The target is the anti-sigma factor antagonist from an Armatimonadota bacterium.

Target sequence: MNFKMETHSIESEPPVIELEGEVDVYTAPQLKQQMINLLESGAKELIVDLTKVDYLDSTALGVLIGGLKRMREREGNMVLVCPSPRILRVFEITGLDKIFEIYHSLEDANESMGKESG

Starting minibinder: SGSSPADLEEARKAADRLEELVEKKYAPEIKRLKAGGKKLSADELQEARTELVGAALAAVKAAEKITDKELKKRVEELLAKQRKVSVELFMEQQ

Backbone model:
């Protein structure tokens, strides 16, 4: 399974890191570095899109936790898009669904994150 | 229709490991940190994350191979404790 990562940034919306394939010890460092790069470029909010992700291990989960913590240290936030029930179960089993805001679609994540609703 | 002795032993060992991490290693660590103890280093947090999340995933995998209700219930209870410890340890440190 090939790993792919693309970042999409549209003015006035949070940057989106789109992932595909397997996120594990071999590929998670690339994700970590991209999250750091976006934070250092001034991003206050970040979306990590797991729609096309087939596999996450504990290393990948650790990188995501670290990313959330780094964003919150700068009074920002990070949310996830995860429509796959199988991948979502990994978050539920580990309790990370209580830590992350997880949406079923990028549209839902953008609506919740980029809009003032109260 | 039941679980093999090997599968039961694997699940028991996974539950024992998860229990050790949650109750004997990291719950006391949370108490120490809340009392003003020295913060964990980045490496120590990475180790904690690897151990807790890894043990949780291993316990779920092992429990899926068995039908023993009491052992599955034990695993579920330990997973609930693991989730609480993980939230407190990782979010409280930051």
């Amino acid at each position: 399974m090939n790993f792919k990562m693309e970042t999409h940034s549209i003015e006035s919306e949070p940057p989106v890191i789109e992932l595909e394939g397997e996120v594990d010890v071999y590929t998670a460092p690339q994700l970590k570095q991209q999250m750091i790069n976006l934070l250092e470029s001034g991003a206050k909010e970040l979306i990590v899109d797991l729609t096309k992700v087939d596999y996450l291990d504990s290393t990948a989960l650790g990188v995501l936790i670290g990313g959330l913590k780094r964003m919150r240290e700068r009074e920002g936030n990070m949310v996830l898009v995860c429509p796959s029930p199988r991948i979502l179960r990994v978050f539920e089993i580990t309790g990370l669904d209580k830590i992350f805001e997880i949406y079923h679609s990028l549209e839902d994540a953008n609506e919740s994150m980029g809009k003032e609703s109260g | 229709s039941g679980s093999s002795p090997a599968d039961l032993e694997e699940a028991r060992k996974a539950a024992d490991r998860l229990e050790e991490l949650v109750e004997k290693k990291y719950a006391p660590e949370i108490k120490r940190l809340k009392a003003g103890g020295k913060k964990l280093s980045a490496d120590e947090l990475q180790e904690a994350r690897t151990e807790l999340v890894g043990a949780a995933l291993a316990a779920v995998k092992a429990a899926e191979k068995i039908t023993d209700k009491e052992l599955k219930k034990r695993v579920e209870e330990l997973l609930a404790k693991q989730r609480k410890v993980s939230v407190e340890l990782f979010m409280e440190q930051q």

All structures and changes in binding described here were predicted by a computational model, and none was measured.

The first step made two substitutions in the binder, Leu57→Lys + Arg83→Ile. Leu57, in the second helix, had rested on the target's Thr94, and Arg83, in the third, on its Thr94 and Gly95. The variant ranked worse than the starting design, which remained the template. The model could not place it reliably, and either change could have been responsible.

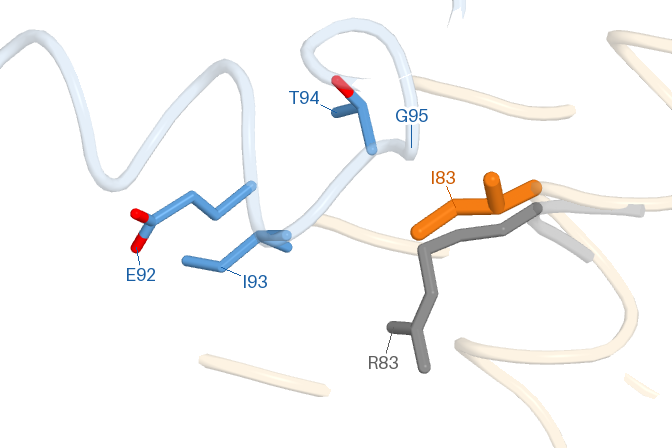
Arg83→Ile overlaid on the template's pose near target Ile93, Thr94 and Gly95, with the old side chain gray, the new one orange and target residues blue. Here and below, any dashes link polar atoms that lie close in one sampled model; the text counts only contacts that most of the models share.

Arg83→His changed only the arginine lying against target Thr94 and Gly95. This also ranked worse. No dependable binding mode emerged, perhaps because histidine lacks arginine's reach and is mostly uncharged.

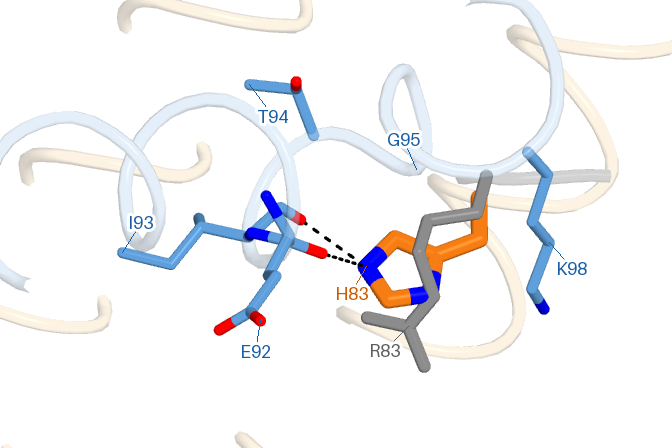
Arg83→His beside target Ile93, Thr94 and Gly95.

Phe90→Tyr added a hydroxyl to a third-helix ring that met target Ile65, at a position with a backbone hydrogen bond to target Lys69. The ranking fell. The pose was uncertain, but a polar group may be costly on this hydrophobic surface.

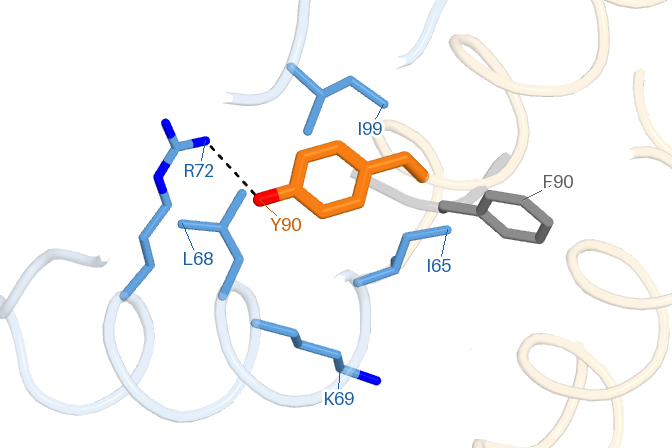
Phe90→Tyr near target Ile65, Leu68 and Lys69.

Val53→Glu + Phe90→Leu replaced a second-helix valine touching target Ser58, along with the same phenylalanine. The pair ranked worse and gave no convincing complex. Adding a charge and removing a ring could each have hurt.

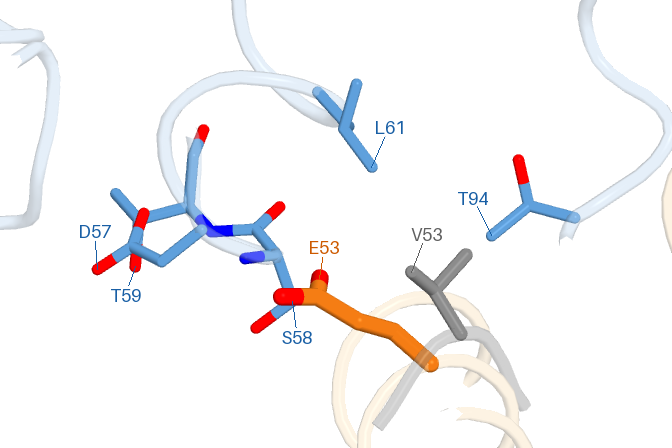
Val53→Glu overlaid on the template's pose near target Ser58, Leu61 and Thr94.

Val87→Ala shortened a third-helix side chain that sat against target Ile99. It ranked below the template. Its placement was unreliable, possibly because a lone methyl group left too little hydrophobic contact.

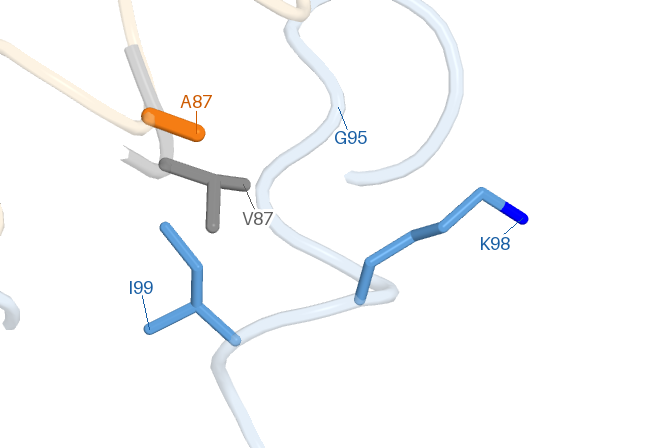
Val87→Ala near target Lys98 and Ile99.

Thr50→Ser + Val87→Thr altered that valine again, together with a second-helix threonine that had no consistent partner on the target. Again the result ranked worse, without a trustworthy pose. Threonine is valine's size but more polar, which may have mattered, though the two effects could not be separated.

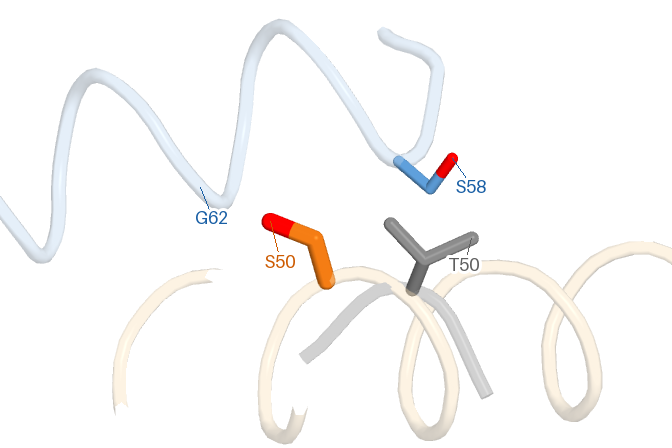
Thr50→Ser near target Ser58 and Gly62.

Val53→Leu lengthened the side chain next to target Ser58 by one carbon. The design ranked better and became the template. Leu53 lay against target Leu61 and Thr94, while the binder's Leu57 gained a contact with target Val90. The added reach probably let it fill a hydrophobic patch that valine had fallen short of.

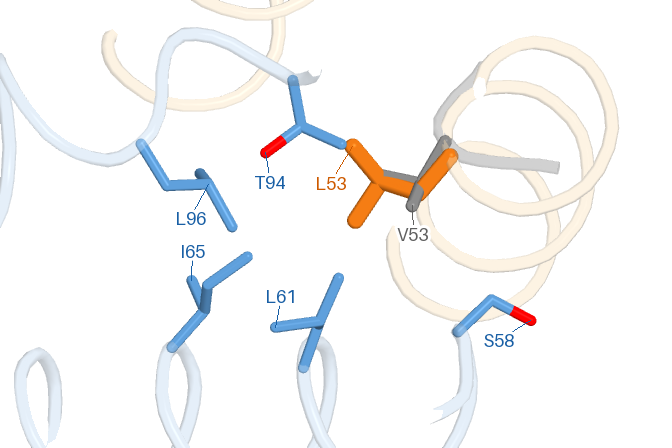
Val53→Leu among target Ser58, Leu61 and Thr94.

Leu57→Met replaced the leucine now resting on target Val90 and Thr94. It ranked worse than the new template. Methionine only grazed Val90 and lost Thr94, suggesting that hydrophobicity was not enough and that leucine's shape mattered.

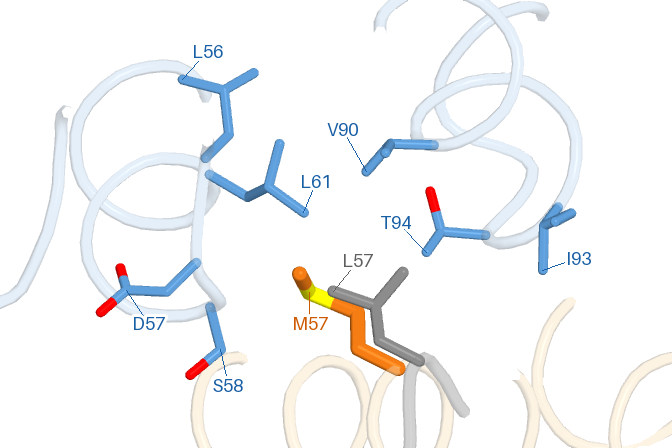
Leu57→Met near target Val90, Ile93 and Thr94.

Gln82→Glu put a charge on a third-helix residue that only brushed target Ile93 and Thr94. The variant ranked far worse, and no credible pose was found. Such light contacts did not explain the size of the drop, although glutamate cannot donate hydrogen bonds as glutamine does.

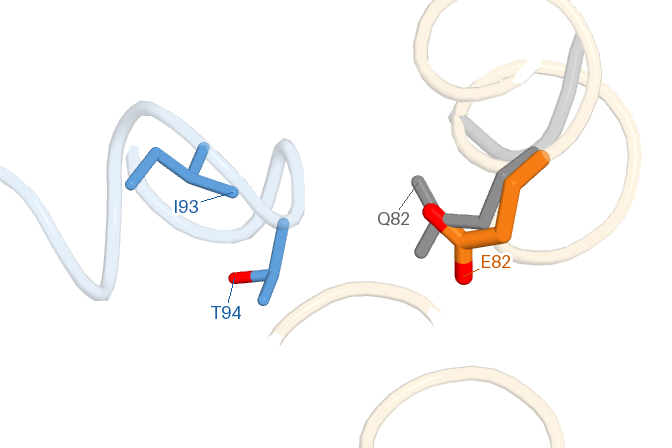
Gln82→Glu overlaid on the template's pose beside target Ile93 and Thr94.

Leu57→Pro returned to the leucine on target Val90 and Thr94. Proline ranked worse there. The model did not settle on a complex, plausibly because proline both removes leucine's reach and disrupts a helix's backbone hydrogen bonding.

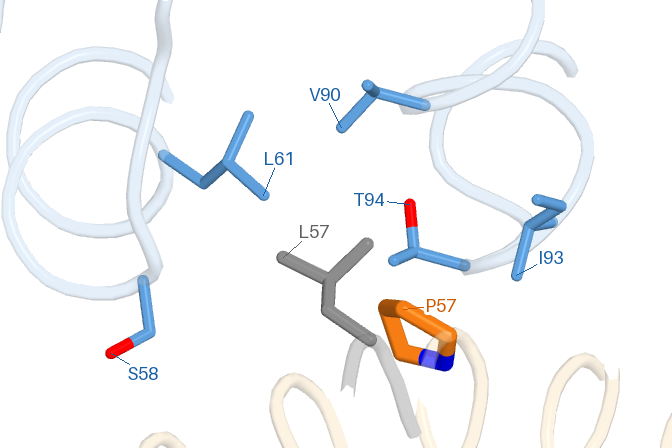
Leu57→Pro near target Leu61, Val90 and Thr94.

Leu53→Tyr placed a ring where leucine met target Leu61 and Thr94. The ranking was about the same, and leucine stayed in the template. Tyrosine kept both contacts and added target Leu96. The binder's Met91 also reached target Ile99, but its Phe90 lost target Ile65, so the gains and the loss may have cancelled.

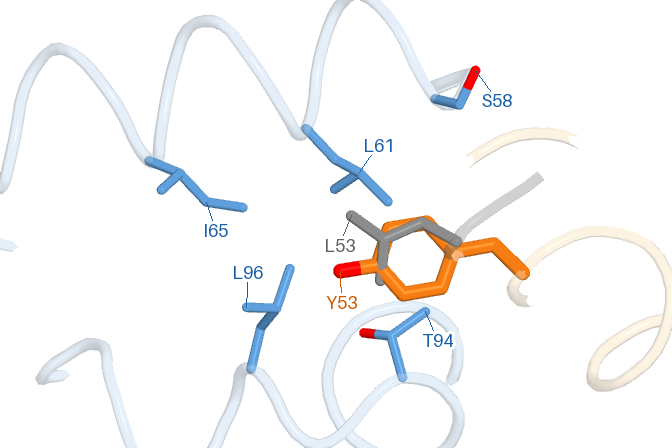
Leu53→Tyr among target Leu61, Thr94 and Leu96.

Met91→Arg changed a third-helix residue that had no lasting contact with the target in the template. This step ranked far better and was carried forward. Arg91 itself only skimmed target Lys98, too little to explain the result. Elsewhere, the binder's Leu40 gained a backbone hydrogen bond to target Lys69, its Ala42 settled against target Lys69 and Arg70, and its Arg49 no longer sat close to the like charge of that lysine. The benefit may therefore have come indirectly, through a change in how the binder was seated.

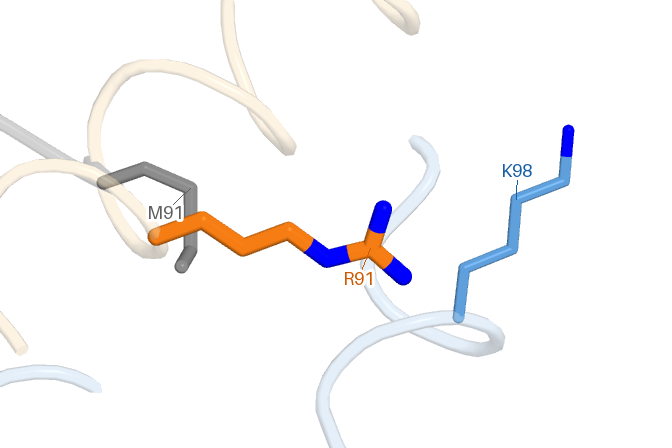
Met91→Arg beside target Lys98.

Leu45→Asn + Phe90→Val changed residues on both interface helices. Leu45 had lain on target Ile65 and Lys69, and Phe90 by now covered target Ile65, Leu68 and Ile99. The combination ranked far worse. No reliable pose remained, probably because the two substitutions together stripped much of the hydrophobic cover from target Ile65.

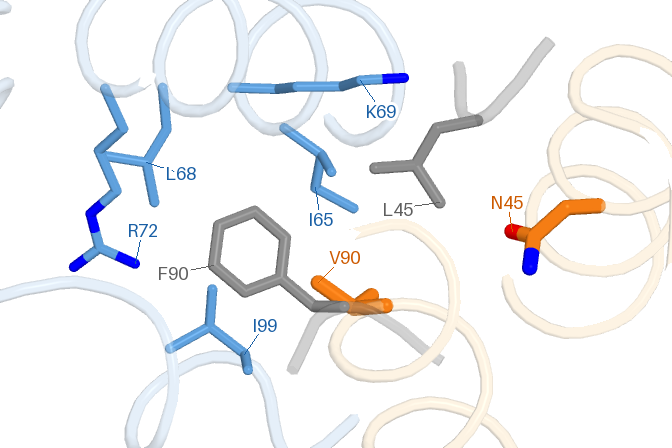
Phe90→Val and Leu45→Asn around target Ile65, Leu68, Lys69 and Ile99.

Leu57→Val + Arg83→Thr shortened two side chains. Leu57 had touched target Val90 and Thr94, while Arg83 lay along target Ile93, Thr94 and Gly95 and hydrogen-bonded to the Ile93 backbone. The design ranked far below the template and could not be docked with confidence. Both replacements branch at the β-carbon, which helices tolerate less well, and both may have been too short.

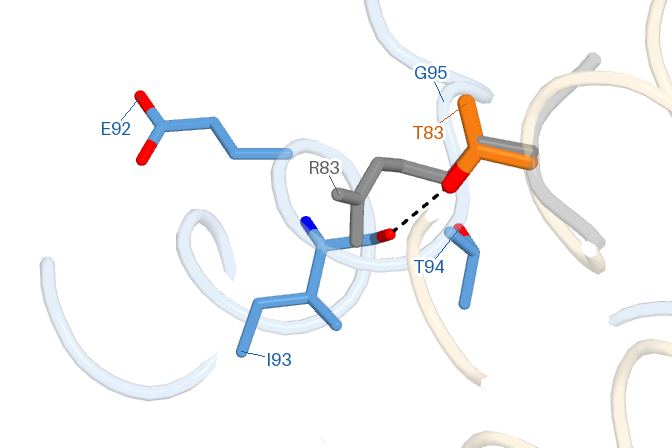
Arg83→Thr near target Ile93, Thr94 and Gly95.

Gln46→Tyr + Gln94→Tyr exchanged two amides for rings. Gln46, in the second helix, had hydrogen-bonded to target Lys32 and touched target Gly62 and Val63, whereas the binder's terminal Gln94 made only glancing contact with target Arg72. This pair ranked far worse too. Its pose was unresolved. Crowding at position 46 was a plausible cause, but neither change was tested alone.

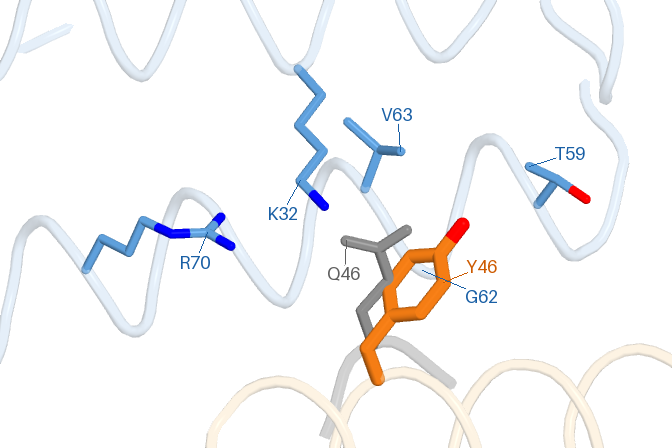
Gln46→Tyr near target Lys32, Gly62 and Val63.

Leu40→Ile + Gln93→Tyr involved two binder residues that met target Lys69, the loop residue Leu40 through a backbone hydrogen bond and Gln93 from the end of the third helix. The outcome ranked far worse. Neither new residue held a contact, the binder's Ala42 left target Lys69 and Arg70, and its Asp43 lost a salt bridge to target Lys32. That edge of the interface appeared to have come away, though which substitution loosened it was unclear.

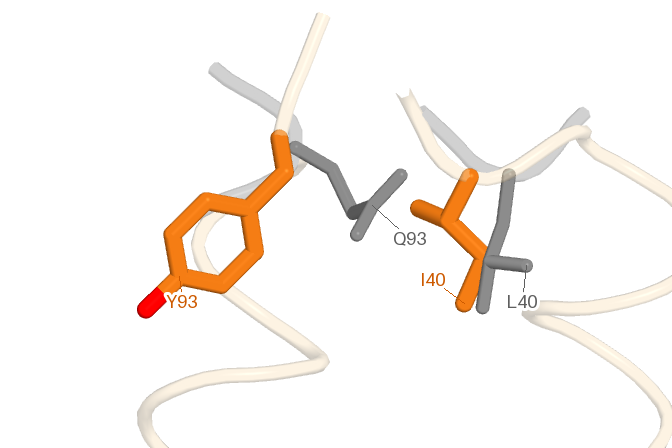
Gln93→Tyr and Leu40→Ile, with the old binder overlaid on the new pose and no target residue near enough to draw.

Arg49→Lys + Arg83→Lys kept both positive charges. Arg49, in the second helix, had leaned on target Ile65, and Arg83 had held the backbone of target Ile93. The lysines ranked far worse, leaving no well-defined complex. Charge alone was evidently insufficient at one or both sites, and the loss of Arg83's flat, hydrogen-bonding guanidinium group may have contributed.

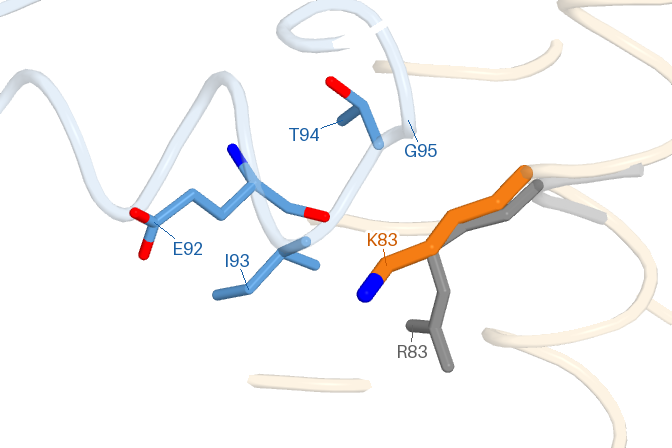
Arg83→Lys overlaid on the template's pose near target Ile93, Thr94 and Gly95.

Ser41→Thr + Arg49→Phe changed a loop serine lightly touching target Lys69, along with the arginine on target Ile65. The variant ranked far better, and both substitutions entered the template. Thr41 stayed at the fringe of Lys69, while Phe49 spread over target Ile65, Leu96 and Ile99. The binder's Gln82 also gained a hydrogen bond to the backbone of target Thr94. A ring should suit this hydrophobic cluster better than a charge, although its contribution was not isolated.

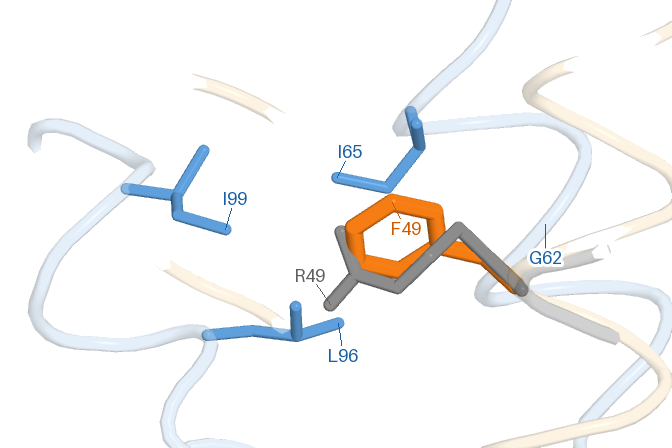
Arg49→Phe against target Ile65, Leu96 and Ile99.

Phe49→Trp enlarged the ring sitting on target Ile65, Leu96 and Ile99. Tryptophan ranked worse, so phenylalanine was kept. It met the same three residues, and the binder's Val87 gained a contact with target Ile99. The contacts did not account for the decline, though the larger ring may have fitted less comfortably.

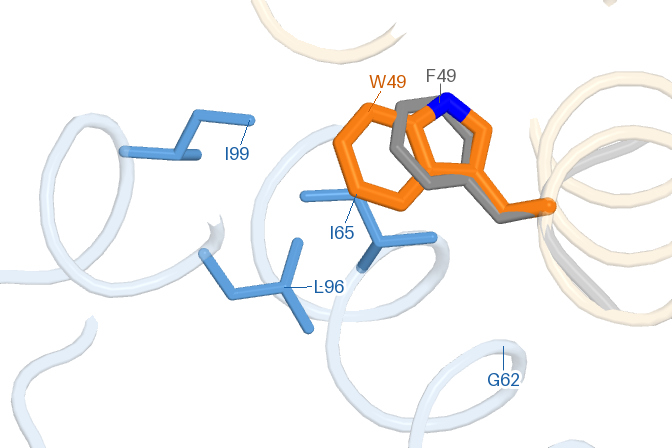
Phe49→Trp against target Ile65, Leu96 and Ile99.

The best design overall carried Ser41→Thr + Arg49→Phe + Val53→Leu + Met91→Arg. It ranked far better than the start, and its interface was predicted with confidence.

Final minibinder: SGSSPADLEEARKAADRLEELVEKKYAPEIKRLKAGGKKLTADELQEAFTELLGAALAAVKAAEKITDKELKKRVEELLAKQRKVSVELFREQQ

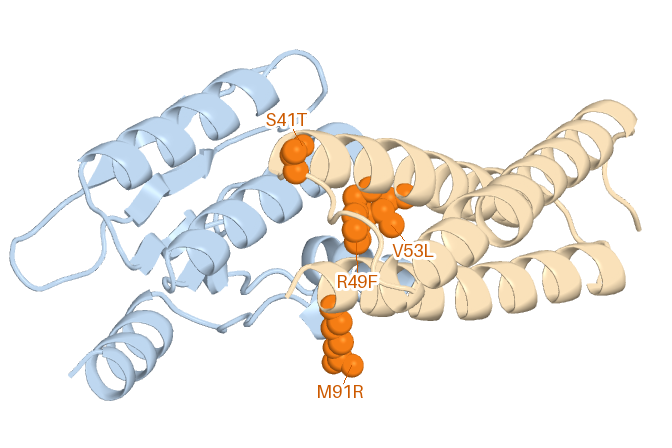
The whole final complex, with the target pale blue, the binder pale orange and the side chains that differ from the start as orange spheres.

The predictions favored hydrophobic side chains of the right size over the target's Leu61, Ile65, Leu68, Leu96 and Ile99. On the binder, that meant Leu45, Phe49 and Phe90 around target Ile65, with leucine or tyrosine at position 53. Leu57 and Val60 extended the packing to target Thr94 and Ile93, and Val87 lay against target Lys98.

Around this core, the model favored polar anchors. The binder's Arg83 and Gln82 hydrogen-bonded to the backbone of target Ile93 and Thr94, and every variant that replaced either ranked lower. At the other edge, its Gln46 bonded to target Lys32, its Asp43 paired with target Lys32 and Arg70, and its Leu40 made a backbone bond to target Lys69. Arginine was strongly preferred to methionine at binder position 91, despite making little direct contact.

The clearest substitutions to avoid in the binder, each tested alone, were glutamate at 82, histidine at 83, methionine or proline at 57, alanine at 87, tyrosine at 90 and tryptophan at 49. Neither a larger side chain nor a chemically similar one ensured better predicted binding.